# A minibinder for a MIP18 family-like protein

The target was a bacterial MIP18 family-like domain-containing protein.

Target sequence: MTVITKDTVFEALKAVYDPEIGVNIVDLGLVYDADIKENNDIEVTMTLTSMGCPLGPVIISDVQQALSPLEGVGEVGVRIVWSPPWSPAMMSEDARDELGIW

Starting minibinder: DNHQLAIDNRFIVRSLVLRKKTKRKYDRAIALGSKRLLRRDLADLLREADALVRDARAAGVSAENLRYITGNFSRMADRWRRAIAQ

Structure prediction before any mutation:
């Protein structure tokens, strides 16, 4: 039986994209933490690029769908936070390469 | 200030969307070996970036993030000009 870890969760979340920018939410730096409970419930703490983003519900649904296939996973919750606010400095080198930021 | 950050991030996101579109055009023109496409697409980039920066300034985007947006587009345009010249 595969153990669910933060690394497992972050890797699975690379399948979730910000539909406006077209870059995955991990490489954009939107995922701040993943808390795996003893019963394998997962709470993802993340932000959006701006308050009031109309795509938030889509991204939340995609997070839940991306994690639901993990073996032994319990309930998947997503908590949207606004502190710290997202900044382009949070993007990974891979995201910057994809966006042509040299 | 959450209001200022929300304004700034809205325009930063718009700039990233434009950059991804522009990066795709650049890569296509390079793959085709087409300086004609590079020249046409550079003109489009400069027009779209100028409009975005104008809108960002009018909306009150911070000076720091205006420099971020303009600097990124300037570097992209310079790379494009170098590709046309070769």

Every structure and every shift in binding described here came from computation, with nothing measured at the bench.

## Helix 1 and helix 3

Round 1 combined L16I in the binder's helix 1 with M76I in helix 3, and predicted binding was greatly reduced. Leu16 had nestled among the target's Ile21, Met91 and Leu99. Isoleucine, which branches nearer the backbone, missed Ile21, while Ile76 still met the target's Trp102. The binder's Lys20 also lost its salt bridge to the target's Glu98. Shape at position 16 may have mattered, but neither mutation was tested alone.

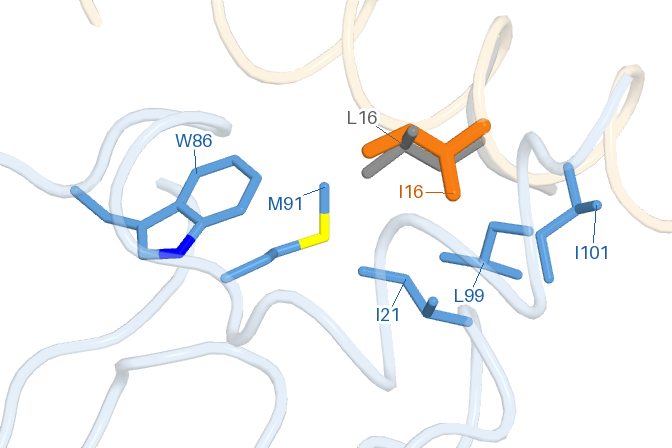
L16I, with the old side chain in gray, the new in orange, and target residues including Ile21, Met91 and Leu99 in blue. Here and below, any dashes link polar atoms that lie close in one sampled model; the text follows the consensus of the predictions, so the two can differ.

Round 2 paired L5K with L16I and was predicted to weaken binding sharply. Lys5 touched the target's Pro85, as leucine had. Once again Ile16 fell short of the target's Ile21 and the bridge to its Glu98 disappeared, a repetition that cast suspicion on the shared mutation.

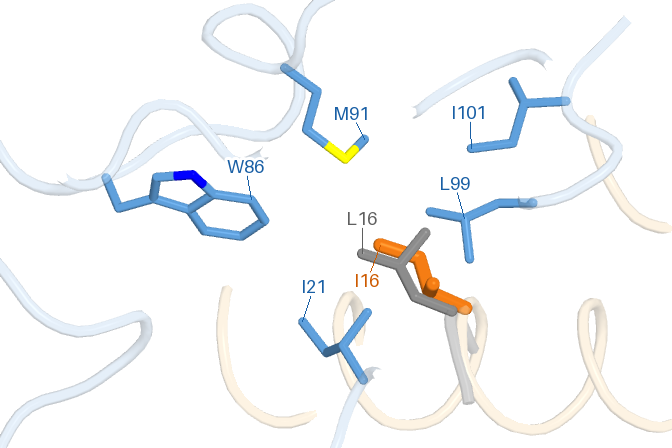
L16I beside the target's Ile21, Trp86, Met91, Leu99 and Ile101.

In round 3, Y68Q and N72M in helix 3 were predicted to be strongly deleterious. Tyr68 had rested against the target's Pro88, whereas glutamine met Trp102, and Met72 made fuller contact with the target's Ile101. Meanwhile, helix 1 lost contacts with target residues Glu20, Met91 and Leu99. Perhaps the tyrosine ring, a good partner for proline, had helped seat both helices.

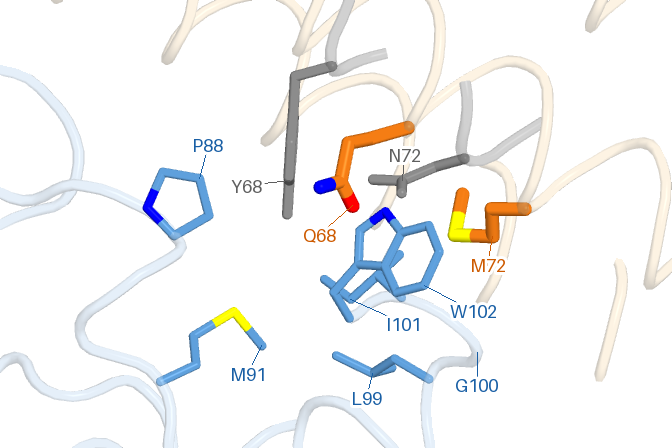
Y68Q and N72M with target residues including Pro88, Ile101 and Trp102.

## The surface around the target's Glu20 and Ile21

Round 4 brought V13M and L16A, a pair far inferior by the score. Val13 had fitted against the target's Glu20, Ile21 and Thr49. No reliable arrangement of the complex emerged, so the new contacts were unknown, though lengthening one side chain while shortening its neighbour could have spoiled the fit around Ile21.

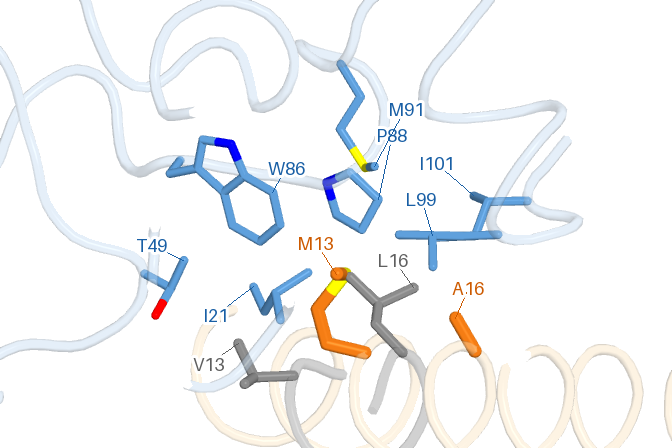
V13M and L16A with target residues including Ile21, Thr49, Met91 and Leu99.

With L16I, R19I and K20L in round 5, predicted binding was reduced. Arg19 had hydrogen-bonded to the target backbone at Leu99 and Gly100, and Lys20 had bonded to that of Gly22 while pairing with Glu98. Their hydrocarbon replacements could do neither and simply leaned on Leu99. Ile16 traded its usual partners for the target's Ile101, so both polar contacts and shape may have contributed.

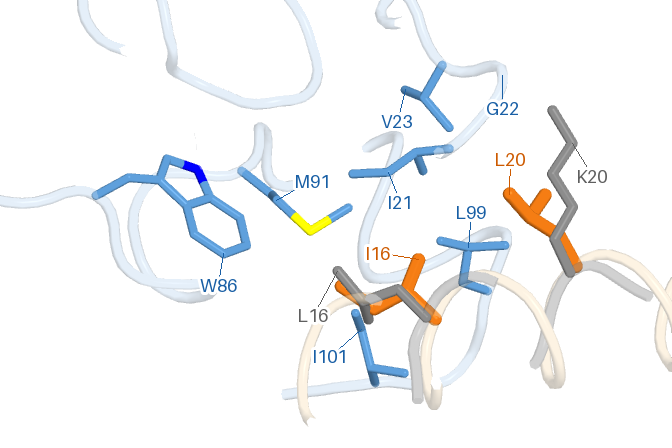
L16I and K20L with target residues including Ile21, Gly22, Leu99 and Ile101.

Round 6 tried V13H and V17K, which together were predicted to be neutral. His13 kept valine's partners and added a hydrogen bond to the target's Asp18, and Lys17 stayed against the target's Glu20 without forming a salt bridge. Losses elsewhere, including Leu16's contact with the target's Leu99, may have offset the gain. The starting design remained the running best.

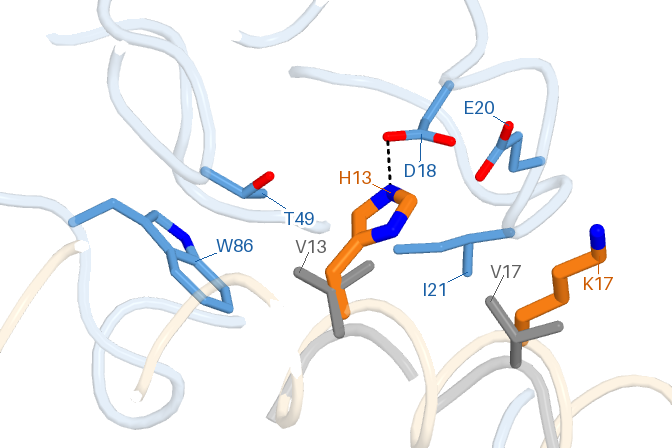
V13H and V17K with target residues including Asp18, Glu20 and Ile21.

## The target's Glu98 and Trp102

Round 7 made a single mutation in helix 3, R79M, and it was predicted to destabilize the complex. Both side chains lay against the target's Trp102, but only arginine could offer that aromatic ring a positive charge, which might explain the difference. The binder's Leu16 also slipped away from the target's Ile21.

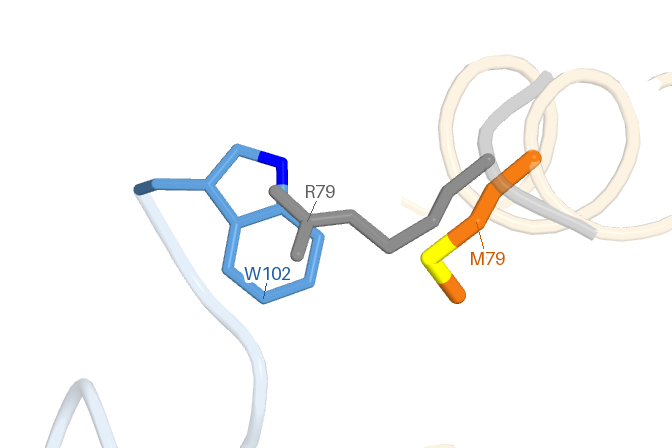
R79M beside the target's Trp102.

Round 8 combined V13H, K20E and R79W, and predicted binding was much reduced. The binder could not be placed with confidence, leaving no new contacts to inspect. One plausible problem was K20E, which put a negative charge where lysine had paired with the target's acidic Glu98, although its effect was not isolated.

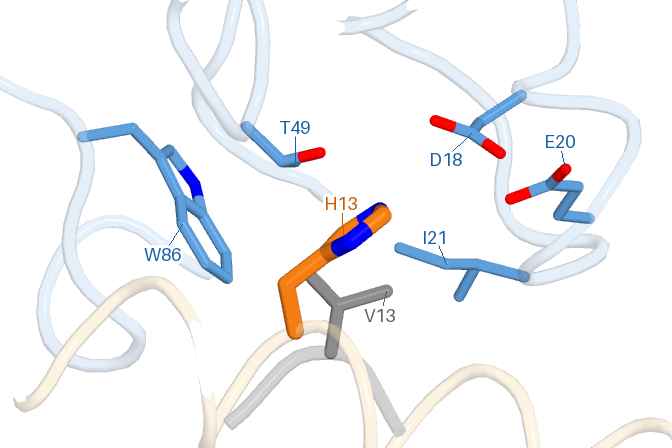
V13H with target residues including Asp18, Glu20, Ile21 and Thr49.

## The rim of the interface

Round 9 introduced N2M in helix 1 and N65P in helix 3, and predicted binding was improved. Neither asparagine had held a steady contact with the target. Met2 now reached the target's Met51, while Pro65 made no lasting contact, and Arg19 lost its bond to the backbone of the target's Leu99. The hydrophobic meeting of two methionines offered an explanation, though proline might have influenced the binder's own shape. Both mutations entered the running best.

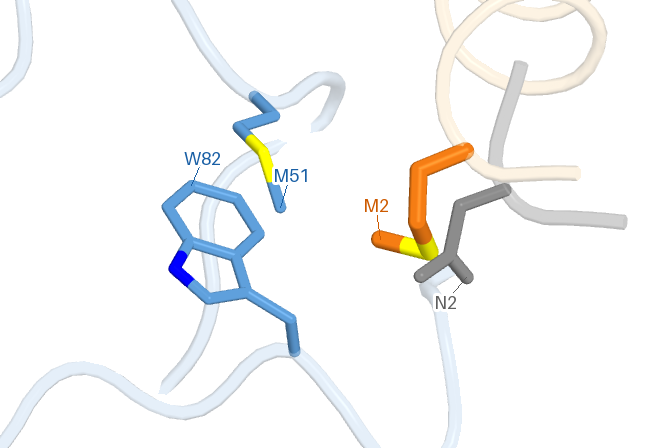
N2M near the target's Met51 and Trp82.

In round 10, V17M and Y68H were predicted to destabilize the complex severely. Met17 still touched the target's Glu20, but His68 gave up tyrosine's contact with the target's Pro88, and Leu16 parted from the target's Leu99. This echoed round 3 and again suggested a seating role for Tyr68.

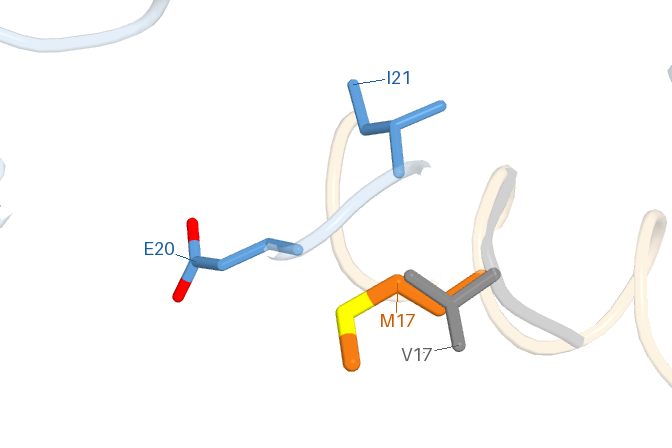
V17M beside the target's Glu20 and Ile21.

Round 11 tested R19G alone, which was predicted to strengthen binding. In the running best, Arg19 had lain against the target's Ile101, whereas glycine only grazed Leu99 and Gly100. The contacts did not explain the gain, particularly since glycine usually suits helices poorly. Removing a bulky side chain may have eased crowding. Gly19 was carried forward.

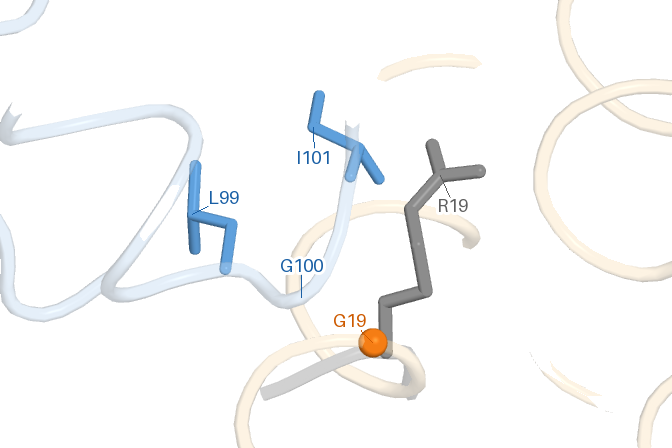
R19G near the target's Leu99, Gly100 and Ile101.

Round 12, D1S, left predicted binding essentially unchanged. Neither aspartate nor serine at the binder's N-terminal tip engaged the target steadily, and the running best stayed as it was.

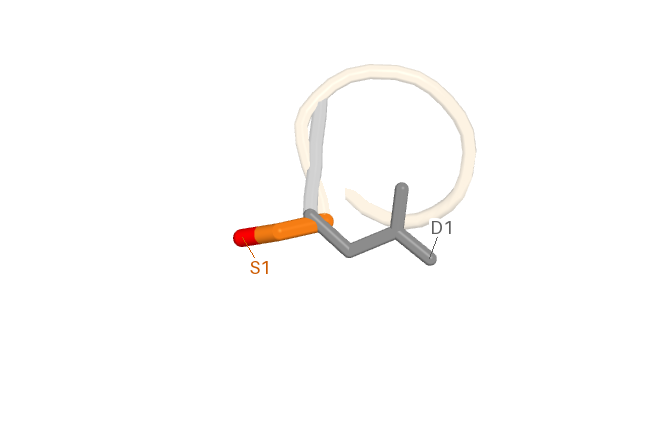
D1S, with no target residue close enough to be drawn.

## Along the binding face of helix 1

Round 13 brought N9L, I12W and V17Y, together predicted to be highly deleterious. Asn9 had hydrogen-bonded to the target backbone at Thr49 and Trp86, Ile12 had sat against the target's Trp86 and Pro88, and Val17 against its Glu20. The variant gave no trustworthy bound structure. Leucine's side chain could not supply those bonds, and the larger rings may have been hard to accommodate.

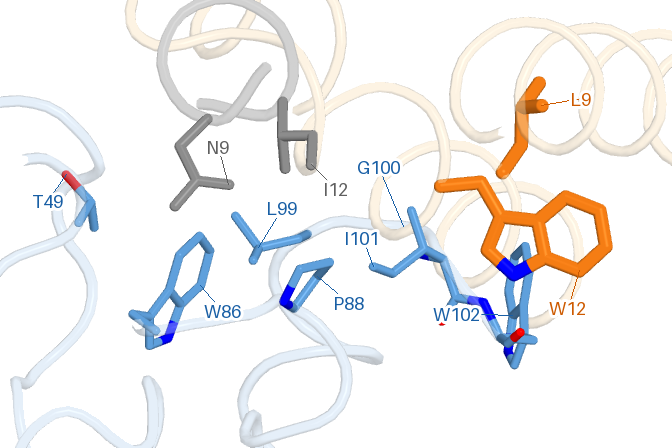
N9L and I12W, laid onto the earlier design's pose, with target residues including Thr49, Trp86 and Pro88.

Round 14 combined D1S, K20R and W80F, and the variant was superior by the score. Arg20 kept the salt bridge to the target's Glu98 and the contact with Leu99, while touching Gly22 without lysine's hydrogen bond. Positions 1 and 80 had no steady target contact before or after. Since D1S alone had been neutral, K20R or W80F seemed the likelier source, but the contacts did not settle it. All three joined the running best.

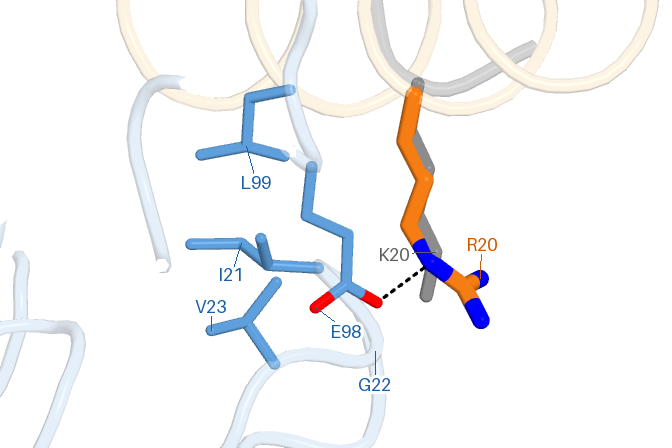
K20R with target residues including Gly22, Glu98 and Leu99.

In round 15, L16A, G19N and R20K were predicted to weaken binding. Asn19 hydrogen-bonded to the target backbone at Leu99 and Gly100, and Lys20 did so at Ile21 and Gly22 while keeping the salt bridge. Little Ala16, however, reached only the target's Leu99, abandoning Ile21 and Met91. The added bonds apparently could not make up for lost hydrophobic contact or for undoing earlier mutations.

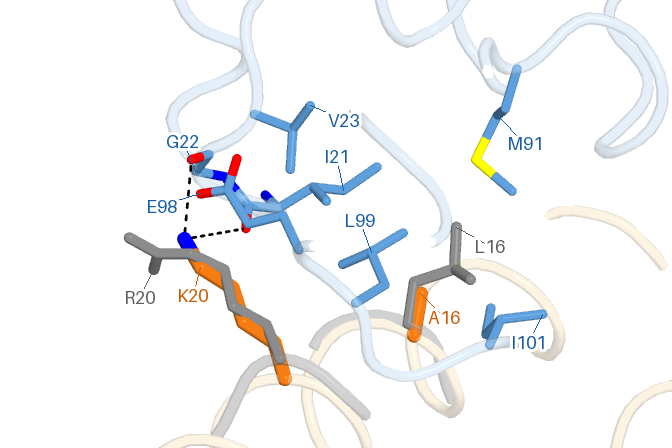
R20K and L16A with target residues including Ile21, Met91, Glu98 and Leu99.

Round 16 paired R20Y with N72L, and predicted binding was sharply reduced. Tyr20 retained contact with the target's Leu99 but lost Gly22 and, being uncharged, the bridge to Glu98. Leu72 met the target's Ile101 just as asparagine had. The missing charge was a reasonable suspect, although the binder's Leu16 and Met76 also lost contacts.

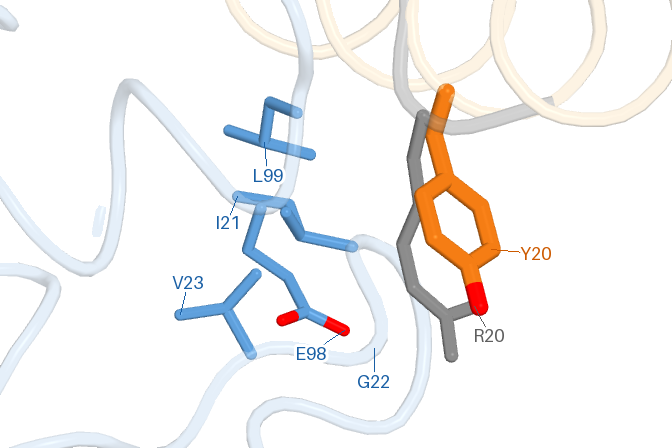
R20Y with target residues including Gly22, Glu98 and Leu99.

Round 17 tried N9D and R79P, which were predicted to weaken binding greatly. Asp9 touched the target's Ser50 but lost the backbone bonds to Thr49 and Trp86, plausibly because aspartate lacks asparagine's hydrogen-bond donor. Pro79 scarcely reached the target's Trp102 and may also have distorted helix 3. Neither mutation was kept.

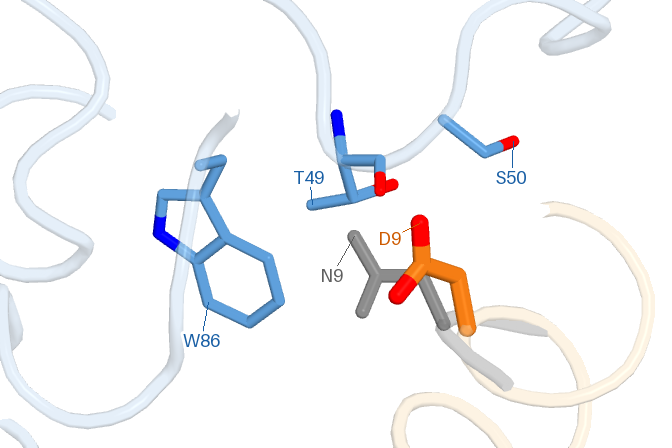
N9D near the target's Thr49, Ser50 and Trp86.

## The whole interface

The best design overall came from round 14 and carried D1S, N2M, R19G, K20R, N65P and W80F. Its predicted binding was greatly improved over the start, and its interface was modelled with confidence.

Final sequence: SMHQLAIDNRFIVRSLVLGRKTKRKYDRAIALGSKRLLRRDLADLLREADALVRDARAAGVSAEPLRYITGNFSRMADRFRRAIAQ

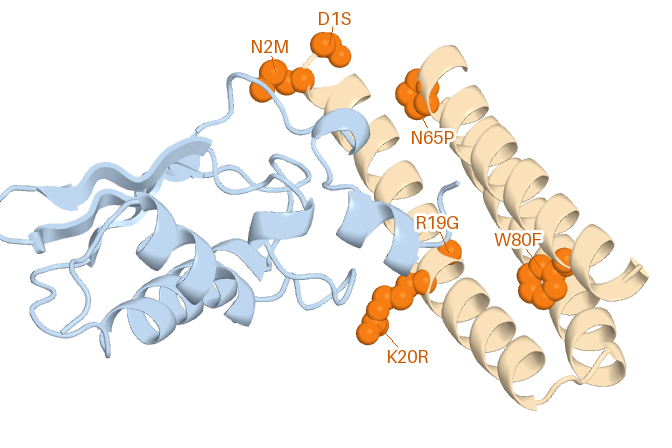
The final complex, with the target in pale blue, the binder in pale orange, and side chains that differ from the start as orange spheres.

So what did this target want from a binder? Along helix 1, the predictions favored an amide at Asn9 to bond with the target backbone, followed by medium-sized hydrophobic side chains: Ile12 against the target's Trp86 and Pro88, Val13 against its Ile21, and Leu16 spanning its Ile21, Met91 and Leu99. Positions 13 and 17 had some latitude, accepting histidine and lysine together. At the rim, the favored design had Met2 beside the target's Met51 and a glycine at position 19.

The predictions also favored positive charge facing the target's acids, with Arg20 paired to Glu98. The binder's Lys23, never varied, bridged to the target's Asp97 in the final model. On helix 3, the preferred arrangement set Tyr68 against the target's Pro88, and Met76 and Arg79 against its Trp102.

Of the interface preferences, only those for Gly19 and Arg79 rested on single mutations. With that caution, the predictions argued against shrinking or reshaping Leu16, replacing Asn9 or Tyr68, crowding helix 1 with large rings, and giving up the positive charge at position 20 or 79.